The starting design was a 67-residue minibinder whose two helices lay against a bacterial CBS domain-containing protein.

Target sequence: MRATVAPIERFMSSVLVVIAPEQPLLEAARLMRLHSIRHLPVVQKGKLVGILSQRDVHLLETLDDVDPARVLVEEAMVRDLYTVEPDEPIDHVASQMAERRIGTAVVAHGPKLLGLFTTTDALRALAAYAIAGEVPGGDEAME

Starting binder sequence: MEEEEEEDLEEIEEEEYEFLEEFVKFFRLFPSKELSKEERRKYLKKLIKKFERIEYKREKFERRRRQ

Folding the sequences together gives this model.
């Protein structure tokens, strides 16, 4: 009997803060610091149009000819998003993230943004299994 | 200096992708029952420690960026 691998919605992070694409990159950095988050969904007219990561902000800040006060979020954001349904198994999502070399998966149902799944969320999943003292899929509960 | 910081960030990112690969192996190794319960717990602890080290490097990197 194959045990069920947890769906990504179990461990995803809720979206509390978003940013608009025409806002300055400095505002994104401020929000990330204020809310202790490393990823910001970029929303325009109620629709998700991109993801901005702290790494993207840091990389742009290191460029000599870039003024972060003048750079817009849309200039730094990733537009090609990896989006999954909330019932997608977390090992499949993590495998795709590793293969695509991306740090965030978007969890959505139709047009509704539900959350994000990051490497930190993967750690939370591991910690939950460690606390339970069991392993996913191989749990003694299959009887 | 800037190139050195970019290399540090790239190293951290590479370690995160490796962590994701190990995360996937954790979920796929354990249904096989090739590992004892104790061996699986050891594997879990190793993965958690690896991630904590990555987070520590990232926090150090971010503090250097501020001052």

In the first helix, binder Phe19, Leu20, Phe23, Val24, Phe26 and Phe27 covered a largely nonpolar target surface that included Ile90, Ala94, Met97, Leu123 and Leu126. From the second helix, binder Leu44, Leu47, Ile48 and Phe51 met the target helix running through Thr119 to Ala130. Salt bridges flanked this core, linking binder Glu13, Glu14 and Glu55 to target Arg55, Arg101 and Arg38, respectively. Every structure and outcome here was computed, and none was measured.

## Variant 1

E13I/F30M/R41G was expected to be a stronger binder than the starting design and became the baseline. Binder Ile13 still lay against target Arg55, while binder Glu10 took over the salt bridge that Glu13 had made. Met30 rested on target Tyr129, whereas Phe30 had touched Val135, and binder position 41 had no steady partner before or after. Giving the arginine both a nonpolar neighbour and a countercharge may have helped, but no mutation was tested alone.

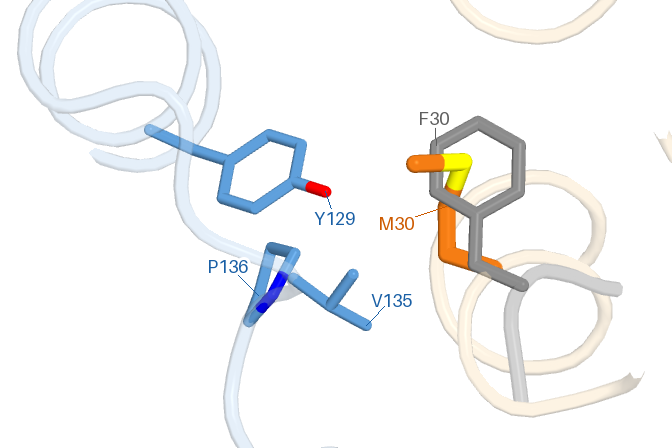
F30M is shown with the old side chain in gray, the new one in orange, and target Tyr129, Val135 and Pro136 in blue. Here and below, any dashes link polar atoms that lie close in one sampled model; only those that persist from model to model count as bonds in the text.

## Variant 2

With E10R/V24I/F27E, a much weaker binder was expected, and the baseline stayed. The variant could not be placed reliably on the target, so only the old contacts offered clues. Binder Glu10 had paired with target Arg55, Val24 had sat on target Ala94 and Ser95, and Phe27 on target Ile90. A reversed charge beside the arginine and a carboxylate in the nonpolar patch were both plausible causes.

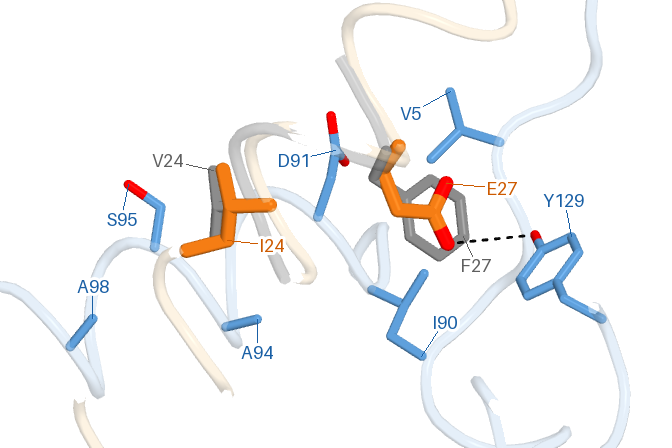
F27E and V24I are shown near target Ile90, Asp91, Ala94, Ser95 and Tyr129.

## Variant 3

L9Q/G41Q gave a weaker predicted binder and was dropped. Binder Leu9 had leaned on target Arg55 and His58, whereas Gln9 hydrogen-bonded to His58. Gln41 only grazed target Ala130, Gly133 and Glu134. Binder Phe61 also left target His58, and binder Arg58 lost its hydrogen bond to target Gln54, suggesting that the new polar contact did not repay the disturbance around it.

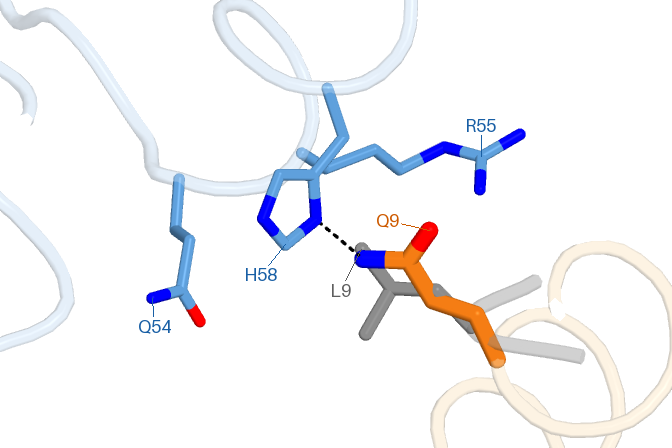
L9Q is shown with target Gln54, Arg55 and His58.

## Variant 4

E10I/L44N was expected to bind more weakly and was not kept. Binder Ile10 made no lasting contact where Glu10 had formed a salt bridge with target Arg55. Asn44 still reached target Ala130 but lost Leu126, a natural partner for leucine and a poor one for an amide. Either loss could have mattered, and the salt bridge from binder Glu62 to target Arg38 disappeared too.

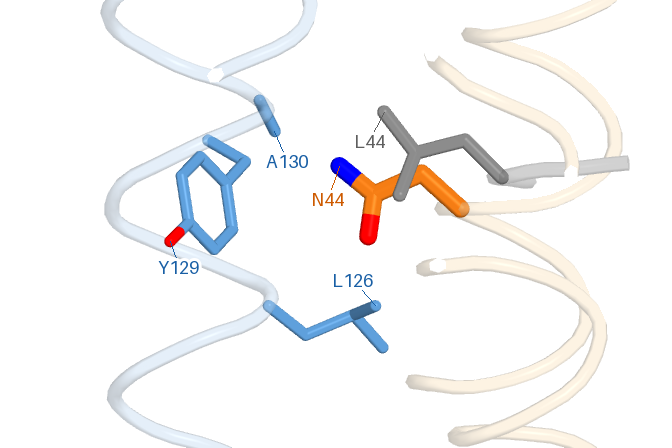
L44N is shown beside target Leu126, Tyr129 and Ala130.

## Variant 5

Expected binding was essentially unchanged by E21K/R28Y/F51M, so the baseline stood. Binder position 21 remained marginal, and Tyr28 gave up the salt bridge from Arg28 to target Asp91. Met51 held on to target Thr119 and Leu123 but not Thr120, while binder Ile48 gained target Leu126. Neither that salt bridge nor the ring at 51 seemed indispensable, although gains and losses may have cancelled.

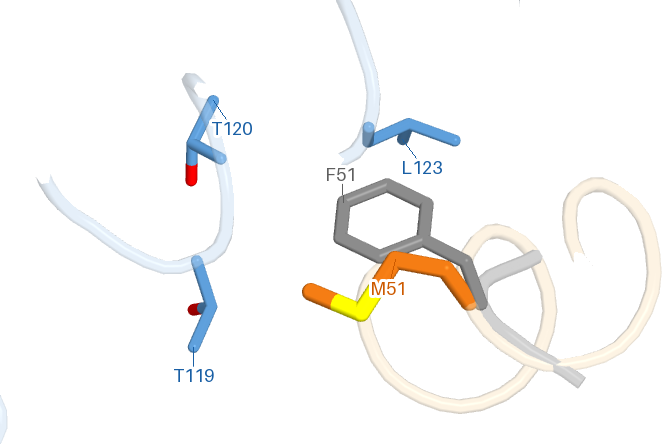
F51M is shown with target Thr119, Thr120 and Leu123.

## Variant 6

F51L/R66E was expected to bind about as well as the baseline and was not adopted. Of the phenylalanine's partners, binder Leu51 retained only target Leu123, and binder Glu55 gained a hydrogen bond to target Thr120. Glu66 stayed against target Arg33 without the like-charge pairing of Arg66, yet this brought no net benefit to the variant.

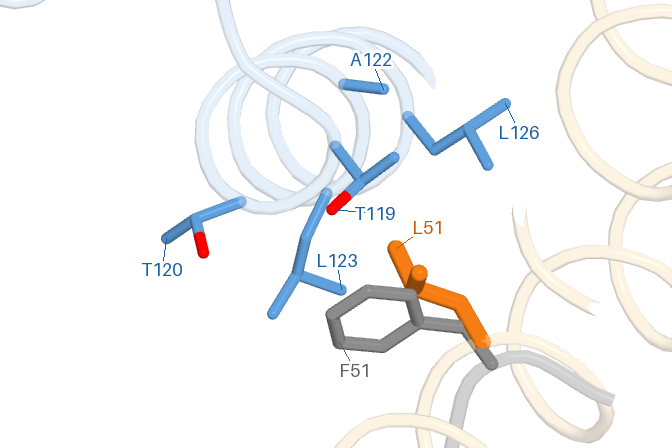
F51L is shown among target Thr119, Thr120, Ala122, Leu123 and Leu126.

## Variant 7

For F23Y/L44I/E55I, the prediction was a far weaker binder, and the mutations were discarded. Binder Tyr23 hydrogen-bonded to the backbone of target Ala122 but lost the contacts Phe23 had made with target Ile90 and Ala125, perhaps because a hydroxyl fitted poorly in this nonpolar site. Ile44 kept target Leu126 and Ala130. Ile55 forfeited the salt bridge to target Arg38 and merely brushed Leu123. The cost could not be assigned to any one mutation.

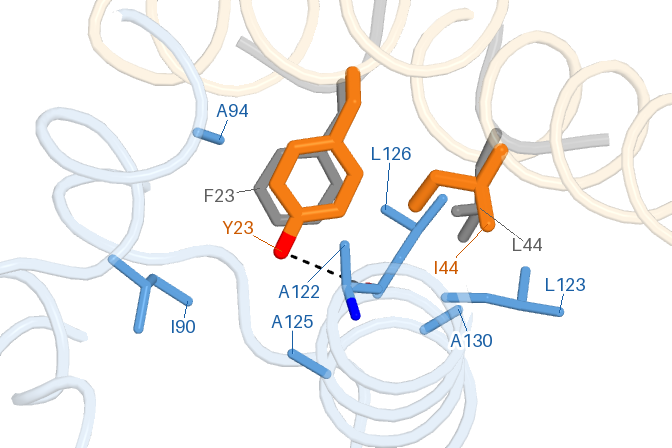
F23Y and L44I are shown with target Ile90, Ala94, Ala122, Ala125, Leu126 and Ala130.

## Variant 8

G41Q/F51I was expected to be a stronger binder and became the new baseline. Binder Gln41, like the glycine, had no steady contact. Ile51 touched only target Leu123, but binder Ile48 gained target Leu126 and binder Glu55 hydrogen-bonded to target Thr120. A smaller, branched side chain may have let these neighbours settle closer: methionine and leucine at 51 had each come with just one of those gains. A contribution from Gln41, which favors a helix more than glycine does, was also possible.

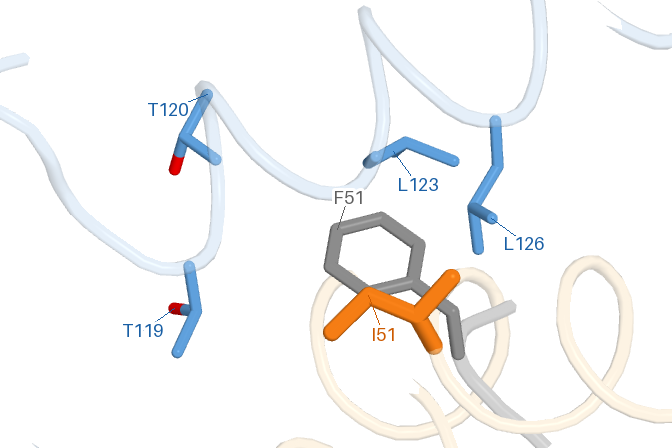
F51I is shown beside target Thr119, Thr120, Leu123 and Leu126.

## Variant 9

L9M/V24A weakened predicted binding and was set aside. Binder Met9 lost the leucine's contact with target His58 and scarcely reached Arg55. Ala24 still sat on target Ala94 and Ser95 and added Asp91. Despite gains elsewhere, binder Phe26 and Phe27 came away from target Pro136, and binder Arg40 from target Val135. The smaller residue may have changed how the helix sat, at the expense of that target loop.

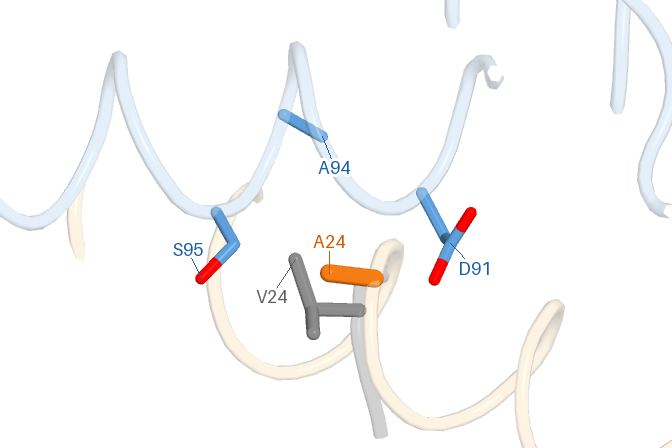
V24A is shown with target Asp91, Ala94 and Ser95.

## Variant 10

I13T/V24G was expected to be a weaker binder, leaving the baseline in place. Binder Thr13 only skimmed target Arg55, and Gly24 had little contact with target Asp91 and Ala94. The binder shifted, its Tyr17 losing target Ile102 and the hydrogen bond to the backbone of Arg101, while its Glu11 approached the like-charged target Asp56. Removing nonpolar bulk and putting flexible glycine in the helix probably loosened the fit.

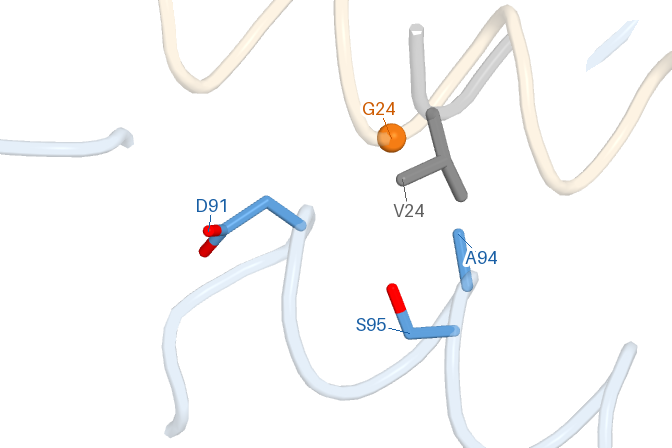
V24G is shown next to target Asp91, Ala94 and Ser95.

## Variant 11

R40E/L44I/R58Q was predicted to bind much more weakly and went no further. Binder Glu40 exchanged contact with target Val135 for a hydrogen bond to Tyr129. Ile44 lost target Leu126, and Gln58 moved from target Arg38 and Gln54 to Arg55. Contacts along the binder's first helix were rearranged as well. L44I had now appeared twice with a large predicted loss, hinting that leucine's shape mattered, though other mutations accompanied it each time.

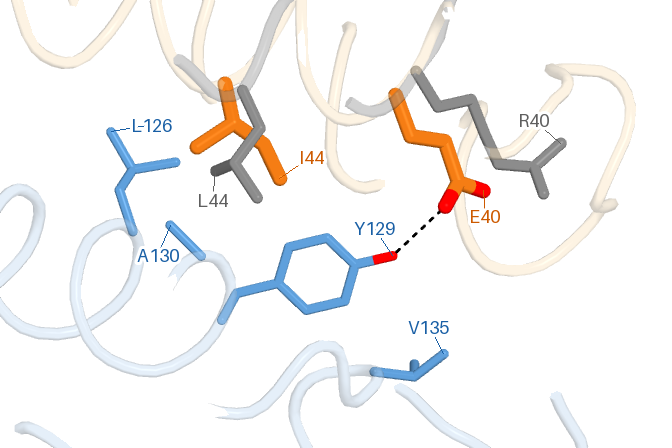
L44I and R40E are shown with target Leu126, Tyr129, Ala130 and Val135.

## Variant 12

With I51V/E55Q, the design was expected to be a weaker binder, and the baseline was retained. Binder Val51 still touched target Leu123. Gln55 also lay on that leucine, without the glutamate's salt bridge to target Arg38 or hydrogen bond to Thr120. Unreplaced polar contacts, together with less bulk at 51, offered a likely explanation.

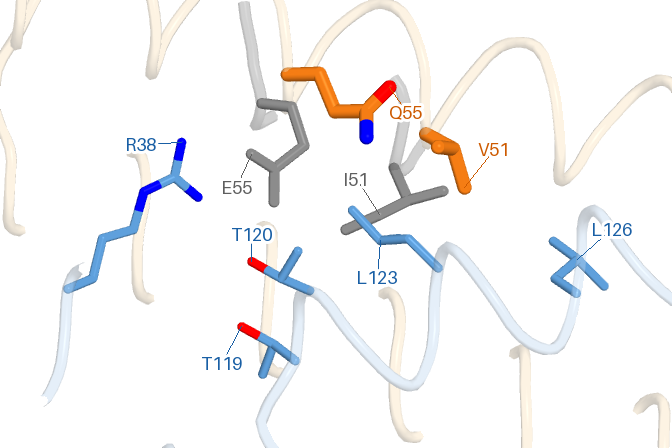
E55Q and I51V are shown near target Arg38, Thr119, Thr120 and Leu123.

## Variant 13

Predicted binding fell with R58L/E62Q, which was not carried forward. Binder Leu58 stayed against target Arg38 and removed a like-charge pairing, but could not hydrogen-bond to target Gln54. Gln62 bonded to the backbone of target Ile37, replacing the glutamate's links to Arg38 and Gln54. Losing this polar network apparently outweighed any relief from repulsion.

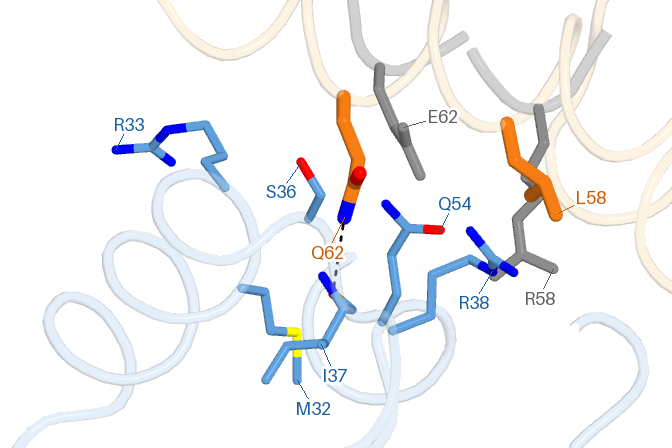
E62Q and R58L are shown with target Arg33, Ile37, Arg38 and Gln54.

## Variant 14

L9N/R58H was expected to be a comparable binder and did not replace the baseline. Binder Asn9 made only glancing contact with target Arg55 and His58. The binder's new His58 lay on target Arg38 without the arginine's charge repulsion or its hydrogen bond to target Gln54. Binder Glu62 lost its salt bridge to Arg38, but binder Glu16 formed one and also hydrogen-bonded to target Thr119, which may have compensated.

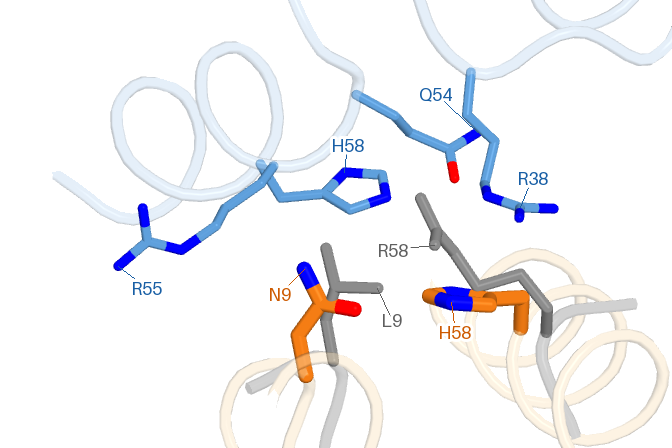
R58H and L9N are shown with target Arg38, Gln54, Arg55 and His58.

## Variant 15

L44F/E52D/E62P produced a far weaker predicted binder and was rejected. No dependable bound arrangement emerged. In the baseline, binder Leu44 had fitted against target Leu126, Tyr129 and Ala130, Glu52 had hardly touched target Leu123, and Glu62 had engaged target Arg38 and Gln54. Phenylalanine might have crowded the first site, while proline would have removed the charge at 62 and could have distorted the helix.

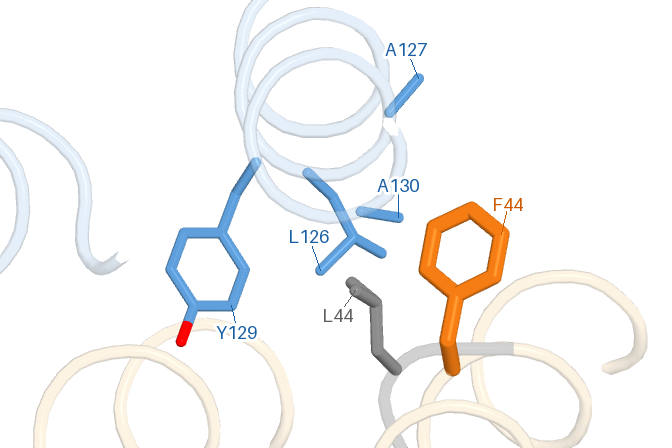
L44F is shown beside target Leu126, Ala127, Tyr129 and Ala130.

## Variant 16

S32K/E55Q was expected to be a stronger binder, and both mutations were kept. Binder position 32 had no steady contact in either form. Gln55 hydrogen-bonded to target Arg38 and Thr119, replacing the glutamate's salt bridge to Arg38 and bond to Thr120. Binder Glu16 and Phe19 also closed on target Thr119, and Leu20 on target Ala94. Gln55 had made no such bonds alongside Val51 in variant 12, so its value may have depended on Ile51, or on an effect of Lys32 that the contacts did not explain.

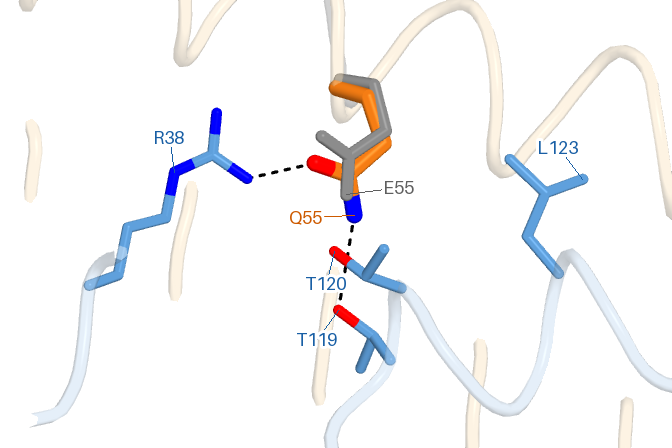
E55Q is shown with target Arg38, Thr119, Thr120 and Leu123.

## The resulting design

Variant 16 was the best design overall and was expected to be a much stronger binder than the start. It carried E13I/F30M/S32K/R41Q/F51I/E55Q, with position 41 having passed through glycine.

Final binder sequence: MEEEEEEDLEEIIEEEYEFLEEFVKFFRLMPKKELSKEERQKYLKKLIKKIERIQYKREKFERRRRQ

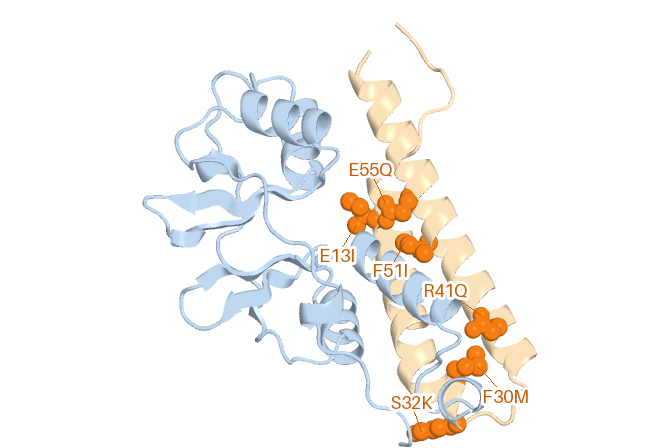
The whole final complex is shown with the target in pale blue, the binder in pale orange, and side chains that differ from the start as orange spheres.

## What the target wanted

The predictions favored a closely fitted nonpolar core, with binder Phe19, Leu20, Phe23, Val24, Phe26 and Phe27 over the surface around target Ile90, Ala94 and Leu126, and binder Leu44, Leu47 and Ile48 alongside. Valine at 24 and leucine at 44 looked worth preserving, since every variant that replaced either fared worse, though always with other mutations present. Binder position 51 did not need a ring, and a medium-sized aliphatic residue, isoleucine in the best design, suited target Leu123.

Around the core, the predictions favored partners for the target's arginines: binder Glu10 and Ile13 at Arg55, Glu14 and Tyr17 at Arg101, and Glu62 with a hydrogen-bonding residue at 55 for Arg38. Binder Arg58 and Glu62 also held target Gln54. The changes to avoid, as far as combined mutations could show, were polar or charged groups in the core, glycine or proline at helical interface positions, and removal of polar contacts to target Arg38 or Arg55 with nothing to replace them.